Substitutions in a nanobody against septation protein SpoVG

The target was septation protein SpoVG from an unclassified Candidatus Omnitrophota bacterium: MSKTMDIEVVDIRKINGEGNTRAFADLKVGEGLVVKGFTVMLGKRGVFVNMPRKVTKDGKWFDVVTPANEIIKRQIEEKVLEAYDRETDGVKN

The starting nanobody, numbered sequentially rather than by an antibody scheme, was: QLQLVESGGGLVQAGGSMRLSCAASRNIYKDKMGWHRQAPGKQRELVAKIFLGTTSYADSVKGRFTISRDNTKNTVYLQMNSLKVEDTAVYYCAARLLGEPESYWGQGTQVTVSS

Co-folded model of the target and the binder:
């Protein structure tokens, strides 16, 4: 019996460029929060999702939002990737 | 590299049911998976597709066909109910990894619906 969260992608913004970032996504969590800045990244085996991150003064990156467990991590990735696919599907996918 | 092998086709009477299977050579969790069909003299058409928790169907098969996936077996299924003679075709399994342009296809399995 897995536990999931009430999450919804409320915005997705494609990036046209040469880097590995393909989109940003913002998620509504429950009824009270919108968490901004999830990213869709291109990797060796297709796209994957990173949590919102900040950079320190020393140039190191760290996640500011962390899934509580692997079930929630997978849920977030699936929701964002489904939204990303829908955004690209309208071009004849 | 991905290999897809369809199975489950054959001869069935109109009104009958049949389930097709598509075995993949690797994990297909992040692949957009689909079933297409091609009847003699016709263009290949999309029948059903599944990506993560989202499915969609061609209008001609809605309510009769169901696509599903078992990630533990790297297998995609097409359950076909209330079959009609016009469903006669070679059925192909297809996959494409989201974010990549290349599609992979199986060799196809023949489904023949007799009246």
């Amino acid at each position: 019996m897995s536990k999931t969260m009430d999450i919804e992608v409320v915005d997705i913004r494609k990036i046209n460029g040469e880097g590995n970032t393909r989109a940003f996504a913002d998620l509504k969590v429950g009824e009270g929060l919108v968490v901004k800045g999830f990213t869709v990244m291109l990797g060796k085996r297709g796209v994957f999702v990173n949590m919102p991150r900040k950079v320190t003064k020393d140039g190191k990156w760290f996640d500011v939002v962390t899934p509580a467990n692997e079930i929630i991590k997978r849920q977030i990735e699936e929701k964002v990737l489904e939204a990303y696919d829908r955004e690209t599907d309208g071009v004849k996918n | 590299q991905l290999q897809l092998v369809e199975s489950g086709g054959g001869l069935v009477q109109a009104g009958g049911s049949m389930r097709l299977s598509c075995a993949a050579s690797r994990n297909i969790y992040k692949d957009k998976m689909g079933w297409h069909r091609q009847a003699p003299g016709k263009q290949r058409e999309l029948v059903a597709k599944i990506f993560l928790g989202t499915t969609s169907y061609a209008d001609s098969v809605k309510g009769r066909f169901t696509i599903s996936r078992d990630n533990t077996k790297n297998t995609v299924y097409l359950q076909m109910n209330s079959l009609k003679v016009e469903d006669t075709a070679v059925y192909y399994c297809a996959a494409r990894l989201l974010g990549e342009p290349e599609s992979y296809w199986g060799q196809g399995t023949q489904v023949t619906v007799s009246s």

Nothing was measured in a laboratory; every structure and every effect on binding was a model's prediction.

The first variant combined Leu52→Ile in the binder's CDR2 with Gly99→Asp in CDR3. Leu52 had rested against the target's helical residues Glu78 and Glu82, while Gly99 had only grazed target Leu42 and Val47. The variant's predicted grip was tighter than before. Ile52 kept both glutamate contacts and also reached target Leu81, and Asp99 formed a salt bridge with target Arg22 and a hydrogen bond with Tyr84. Better hydrophobic packing, the new charge pair or both could have helped. This variant became the reference, the design on which further substitutions were made and judged.

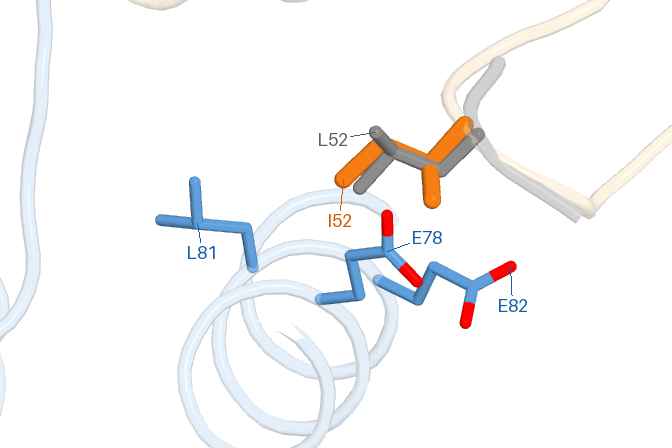
Leu52→Ile is shown with the old side chain in gray, the new one in orange and target Glu78, Leu81 and Glu82 in blue. The close-ups each come from a single predicted structure, whose polar contacts are dashed; a bond that most other predictions lack is treated as absent in the text.

Ser56→Asp changed a CDR2 residue that had no lasting contact with the target. When it was introduced, modelled binding held about steady. Asp56 merely brushed target Lys92, probably too lightly for their opposite charges to matter, and the substitution was not kept.

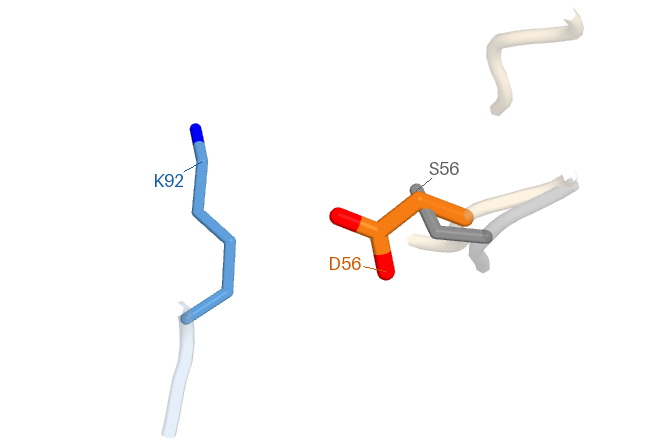
Ser56→Asp is shown with target Lys92.

Lys32→Arg altered a CDR1 residue that had formed a salt bridge with target Asp85. In the prediction, it appeared to boost binding. Arg32 kept that bridge, lay against target Asp85 and Asp89, and hydrogen-bonded to Thr88. Binder Arg96 also gained a salt bridge with target Asp89 and contact with Val91. Arginine's broad guanidinium group can engage several oxygens at once, which likely suited this acidic patch. The variant became the reference.

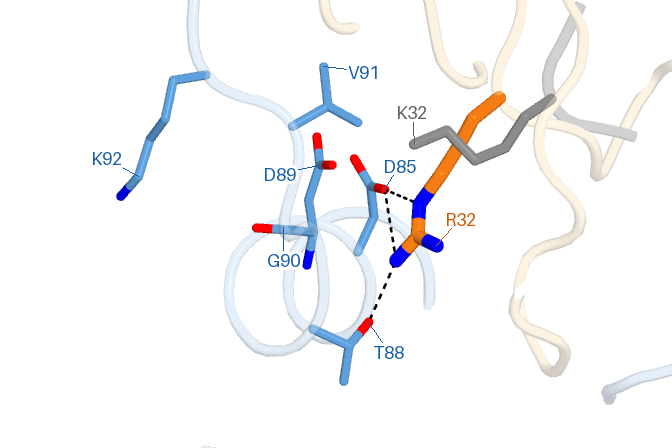
Lys32→Arg is shown with target residues including Asp85, Thr88 and Asp89.

Ile52→Thr and Tyr57→Phe were made together in CDR2. Ile52 had nestled among target Glu78, Leu81 and Glu82, and Tyr57 had just reached target Asn93. The computed grip was far looser, and the model could not place the binder reliably. A smaller, polar threonine may have been a poor partner for Leu81, although losing the tyrosine hydroxyl could also have contributed. Neither substitution was kept.

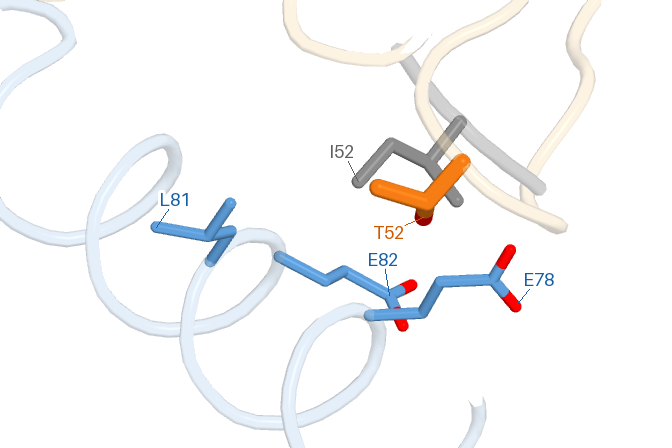
Ile52→Thr is shown with target Glu78, Leu81 and Glu82.

Tyr29→His replaced a CDR1 ring that had leaned on target Glu78 and hydrogen-bonded to it. With this substitution, the model showed looser binding. His29 preserved both interactions, but binder Ile52 lost target Leu81, and binder Arg32 and Arg96 lost contacts with target Asp89. The smaller ring may have changed how the whole nanobody sat, since the local contacts did not explain the decline. Tyr29 stayed.

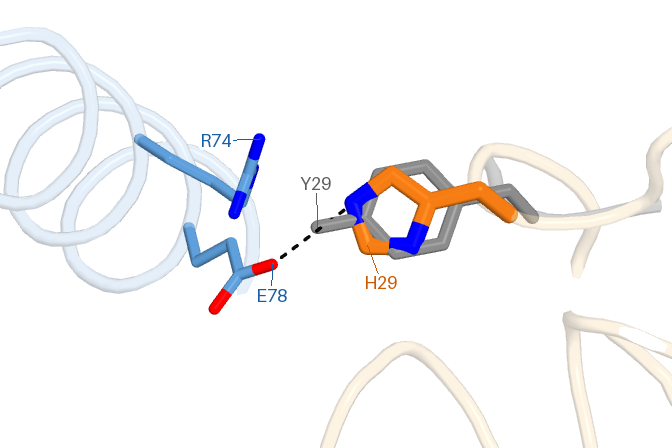
Tyr29→His is shown with target Arg74 and Glu78.

Lys30→Leu in CDR1 was paired with Ser56→Asp. Lys30 had made a salt bridge with target Glu77, hydrogen-bonded to the backbone of Val47 and lain against Leu81, while Ser56 had skimmed target Asn93. According to the model, the pair appeared to compromise binding severely. Leu30 retained only the Leu81 contact, Asp56 brushed target Lys92, and binder Lys49 lost its hydrogen bond to target Val91. Because Ser56→Asp alone had been neutral in an earlier reference, the loss of Lys30's charged tip was the likelier cause. The reference was unchanged.

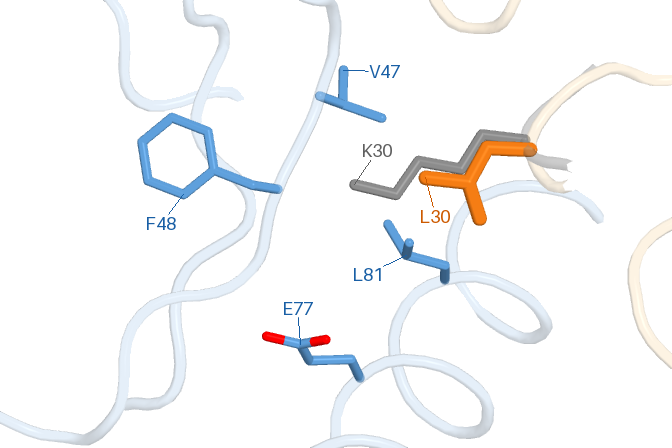
Lys30→Leu is shown with target Val47, Phe48, Glu77 and Leu81.

Phe51→Gln exchanged a CDR2 ring that had covered Leu81, Glu82 and Asp85 on the target helix. The variant's predicted grip was much looser, and no dependable binding pose emerged. As the only substitution, it pointed directly to position 51, where a flexible, polar amide probably could not replace a broad aromatic surface. Phe51 was retained.

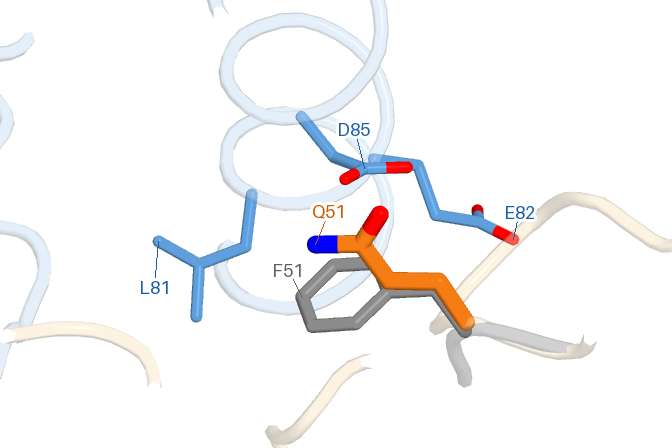
Phe51→Gln is laid onto the earlier design's pose, with target Leu81, Glu82 and Asp85.

Lys30→Glu came with Lys49→Ser in CDR2. Lys30 had engaged target Val47, Glu77 and Leu81, while Lys49 had formed a salt bridge with target Asp89 and a hydrogen bond to the Val91 backbone. Introducing both gave far looser computed binding, with the binder's placement left uncertain. Glu30 would likely have repelled Glu77, and serine offered no charge for Asp89, but the two effects could not be separated. The variant was set aside.

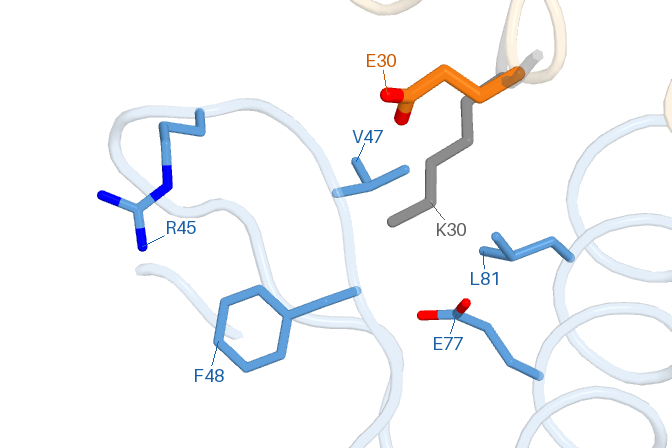
Lys30→Glu is laid onto the earlier design's pose, with target residues including Val47, Glu77 and Leu81.

Ile52→Val was combined with Arg96→Tyr in CDR3. Ile52 had touched target Glu78, Leu81 and Glu82, and Arg96 had paired with target Asp89 and rested on Val91. In the calculation, the combination appeared to weaken binding greatly, and it yielded no trustworthy complex. Valine is one carbon smaller than isoleucine and tyrosine lacks arginine's charge, so poorer packing and a missing salt bridge were both plausible causes. Neither was carried forward.

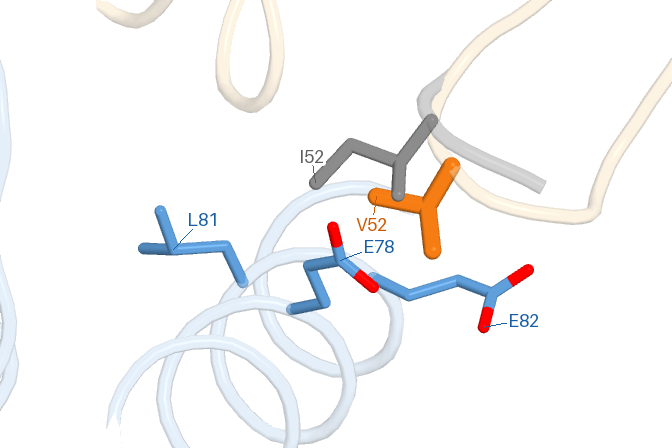
Ile52→Val is shown with target Glu78, Leu81 and Glu82.

Leu97→Asp and Glu100→Ser changed two CDR3 residues with no consistent target contact in the reference. The variant's modelled grip was tighter than before. Neither new residue settled against the target, but binder Arg32 gained a salt bridge with target Asp89. The benefit may have been indirect, perhaps through the shape of the loop, and could not be assigned to either substitution. This variant became the reference.

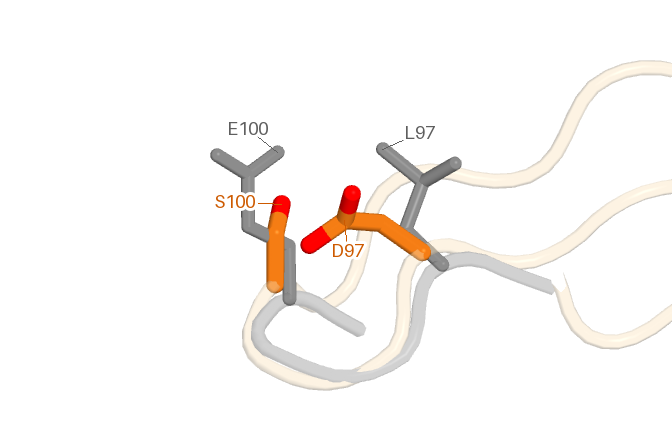
Leu97→Asp and Glu100→Ser are shown, with no target residue near enough to draw.

Asp31→Tyr in CDR1 and Thr55→Ile in CDR2 likewise replaced residues without a stable target partner. Once they were introduced, predicted binding was far looser, and the model found no convincing pose. The contacts did not explain this, though the bulkier side chains might have disturbed loops that carried neighboring contact residues. Both were dropped.

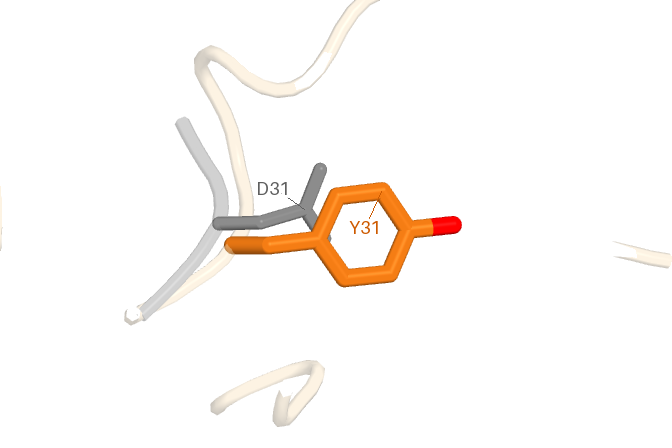
Asp31→Tyr is laid onto the earlier design's pose, with no target residue near enough to draw.

Arg32→Lys restored the starting residue where arginine had bridged to target Asp85 and Asp89 and hydrogen-bonded to Thr88. By the model's account, it appeared to compromise binding badly. Lys32 kept both salt bridges but not the Thr88 bond. Binder Leu46 and Ser56 also lost target Asn93, and binder Lys49 lost its bond to target Val91. Positive charge alone therefore seemed insufficient without arginine's reach and hydrogen bonding. Arg32 stayed.

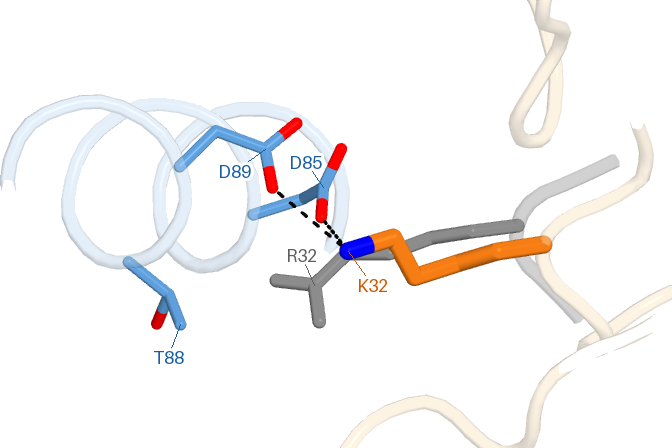
Arg32→Lys is shown with target Asp85, Thr88 and Asp89.

Arg32→Asn was tried with Phe51→Arg. Arg32 had held target Asp85, Thr88 and Asp89, and Phe51 had lain across target Leu81, Glu82 and Asp85. The expected grip was far looser, and the binder's position could not be established. Asparagine was probably too short and lacked the charge for the aspartates, while arginine at position 51 gave up the aromatic ring. Either could have accounted for the result, and the reference stood.

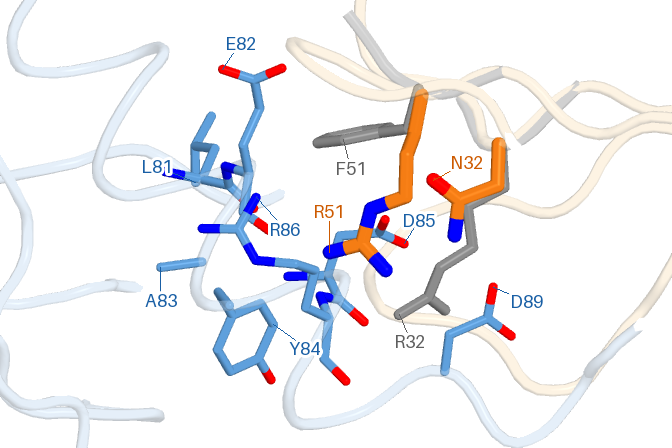
Phe51→Arg and Arg32→Asn are laid onto the earlier design's pose, with target residues including Leu81, Glu82, Asp85 and Asp89.

Arg32→Leu and Ile52→Leu changed the binder's partners for two stretches of the target, Asp85 to Asp89 and Glu78 to Glu82 respectively. With both in place, computed binding was much looser, and there was no reliable pose to inspect. Leucine at position 32 could offer neither salt bridges nor side-chain hydrogen bonds, and at position 52 it had missed target Leu81 in the starting design. Both may have contributed, and neither was kept.

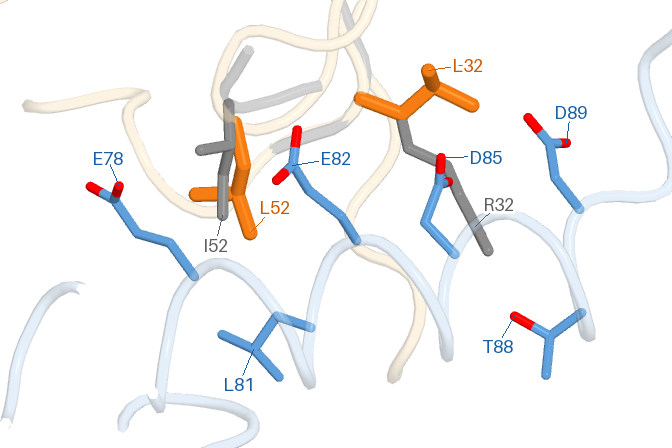
Ile52→Leu and Arg32→Leu are laid onto the earlier design's pose, with target Glu78, Leu81, Glu82, Asp85, Thr88 and Asp89.

Ile52→Leu was then paired with Ser56→Asp. Ile52 had contacted target Glu78, Leu81 and Glu82, and in this reference Ser56 had hydrogen-bonded to target Asn93. In the prediction, the pair appeared to reduce binding sharply. Leu52 lost Leu81, Asp56 had no lasting partner, and binder Arg32 lost its bridge to target Asp89. Isoleucine's branching may have fitted the helix better, but the once neutral Ser56→Asp now removed a hydrogen bond and could have shared the cost. The variant was discarded.

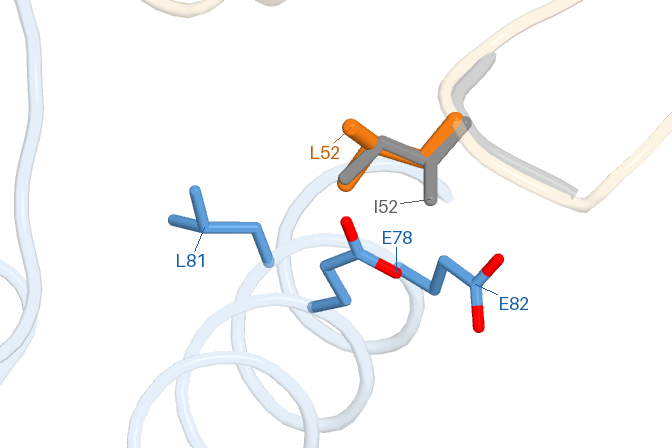
Ile52→Leu is shown with target Glu78, Leu81 and Glu82.

Arg96→Phe replaced the CDR3 residue that had formed a salt bridge with target Asp89 and pressed against Val91. The variant's predicted grip was far looser than before. Phe96 only grazed target Asn93, and binder Arg32 also lost its hold on Asp89. An uncharged ring apparently could not secure this target loop as arginine had, so Arg96 was retained.

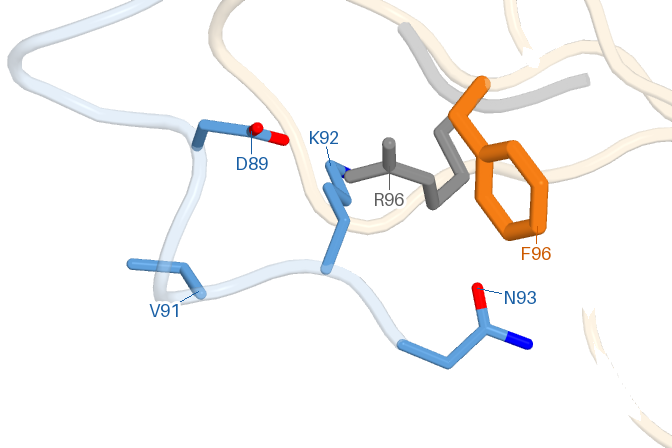
Arg96→Phe is shown with target Asp89, Val91, Lys92 and Asn93.

The best design overall carried Lys32→Arg, Leu52→Ile, Leu97→Asp, Gly99→Asp and Glu100→Ser. It was predicted to bind far better than the starting nanobody, with moderate confidence in the modelled interface. Its sequence was: QLQLVESGGGLVQAGGSMRLSCAASRNIYKDRMGWHRQAPGKQRELVAKIFIGTTSYADSVKGRFTISRDNTKNTVYLQMNSLKVEDTAVYYCAARDLDSPESYWGQGTQVTVSS

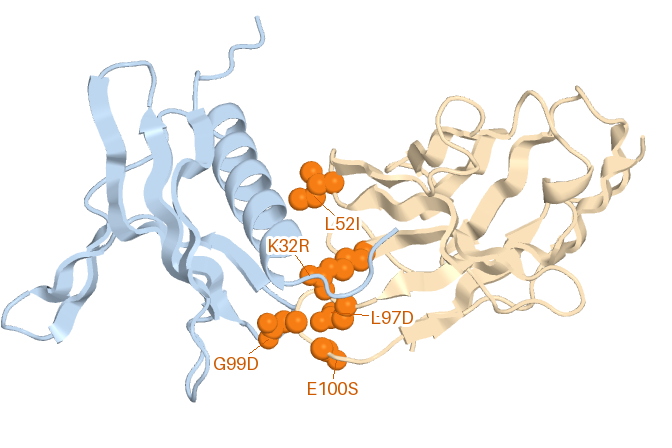
The whole final complex is shown with the target in pale blue, the binder in pale orange and the side chains that differ from the start as orange spheres.

Against this target, the predictions favored positive side chains facing the acidic helix and the loop after it: binder Lys30 at target Glu77, Arg32 at target Asp85 and Asp89, and Lys49 and Arg96 at target Asp89. Single substitutions supported arginine over lysine at position 32 and over phenylalanine at 96. They also supported the aromatic rings of Tyr29 against target Glu78 and Phe51 across target Leu81, Glu82 and Asp85.

Evidence from paired substitutions favored, less firmly, a hydrophobic Ile52 reaching target Leu81 and an acidic Asp99 meeting target Arg22 and Tyr84. Binder Leu98 supplied further packing, and Gly53 and Thr54 hydrogen-bonded to target Glu82, though these three were never varied. The predictions disfavored removing or reversing the interface's positive charges, placing polar residues at positions 51 or 52, and adding bulk at 31 and 55 together, even though neither of those last two had steadily touched the target.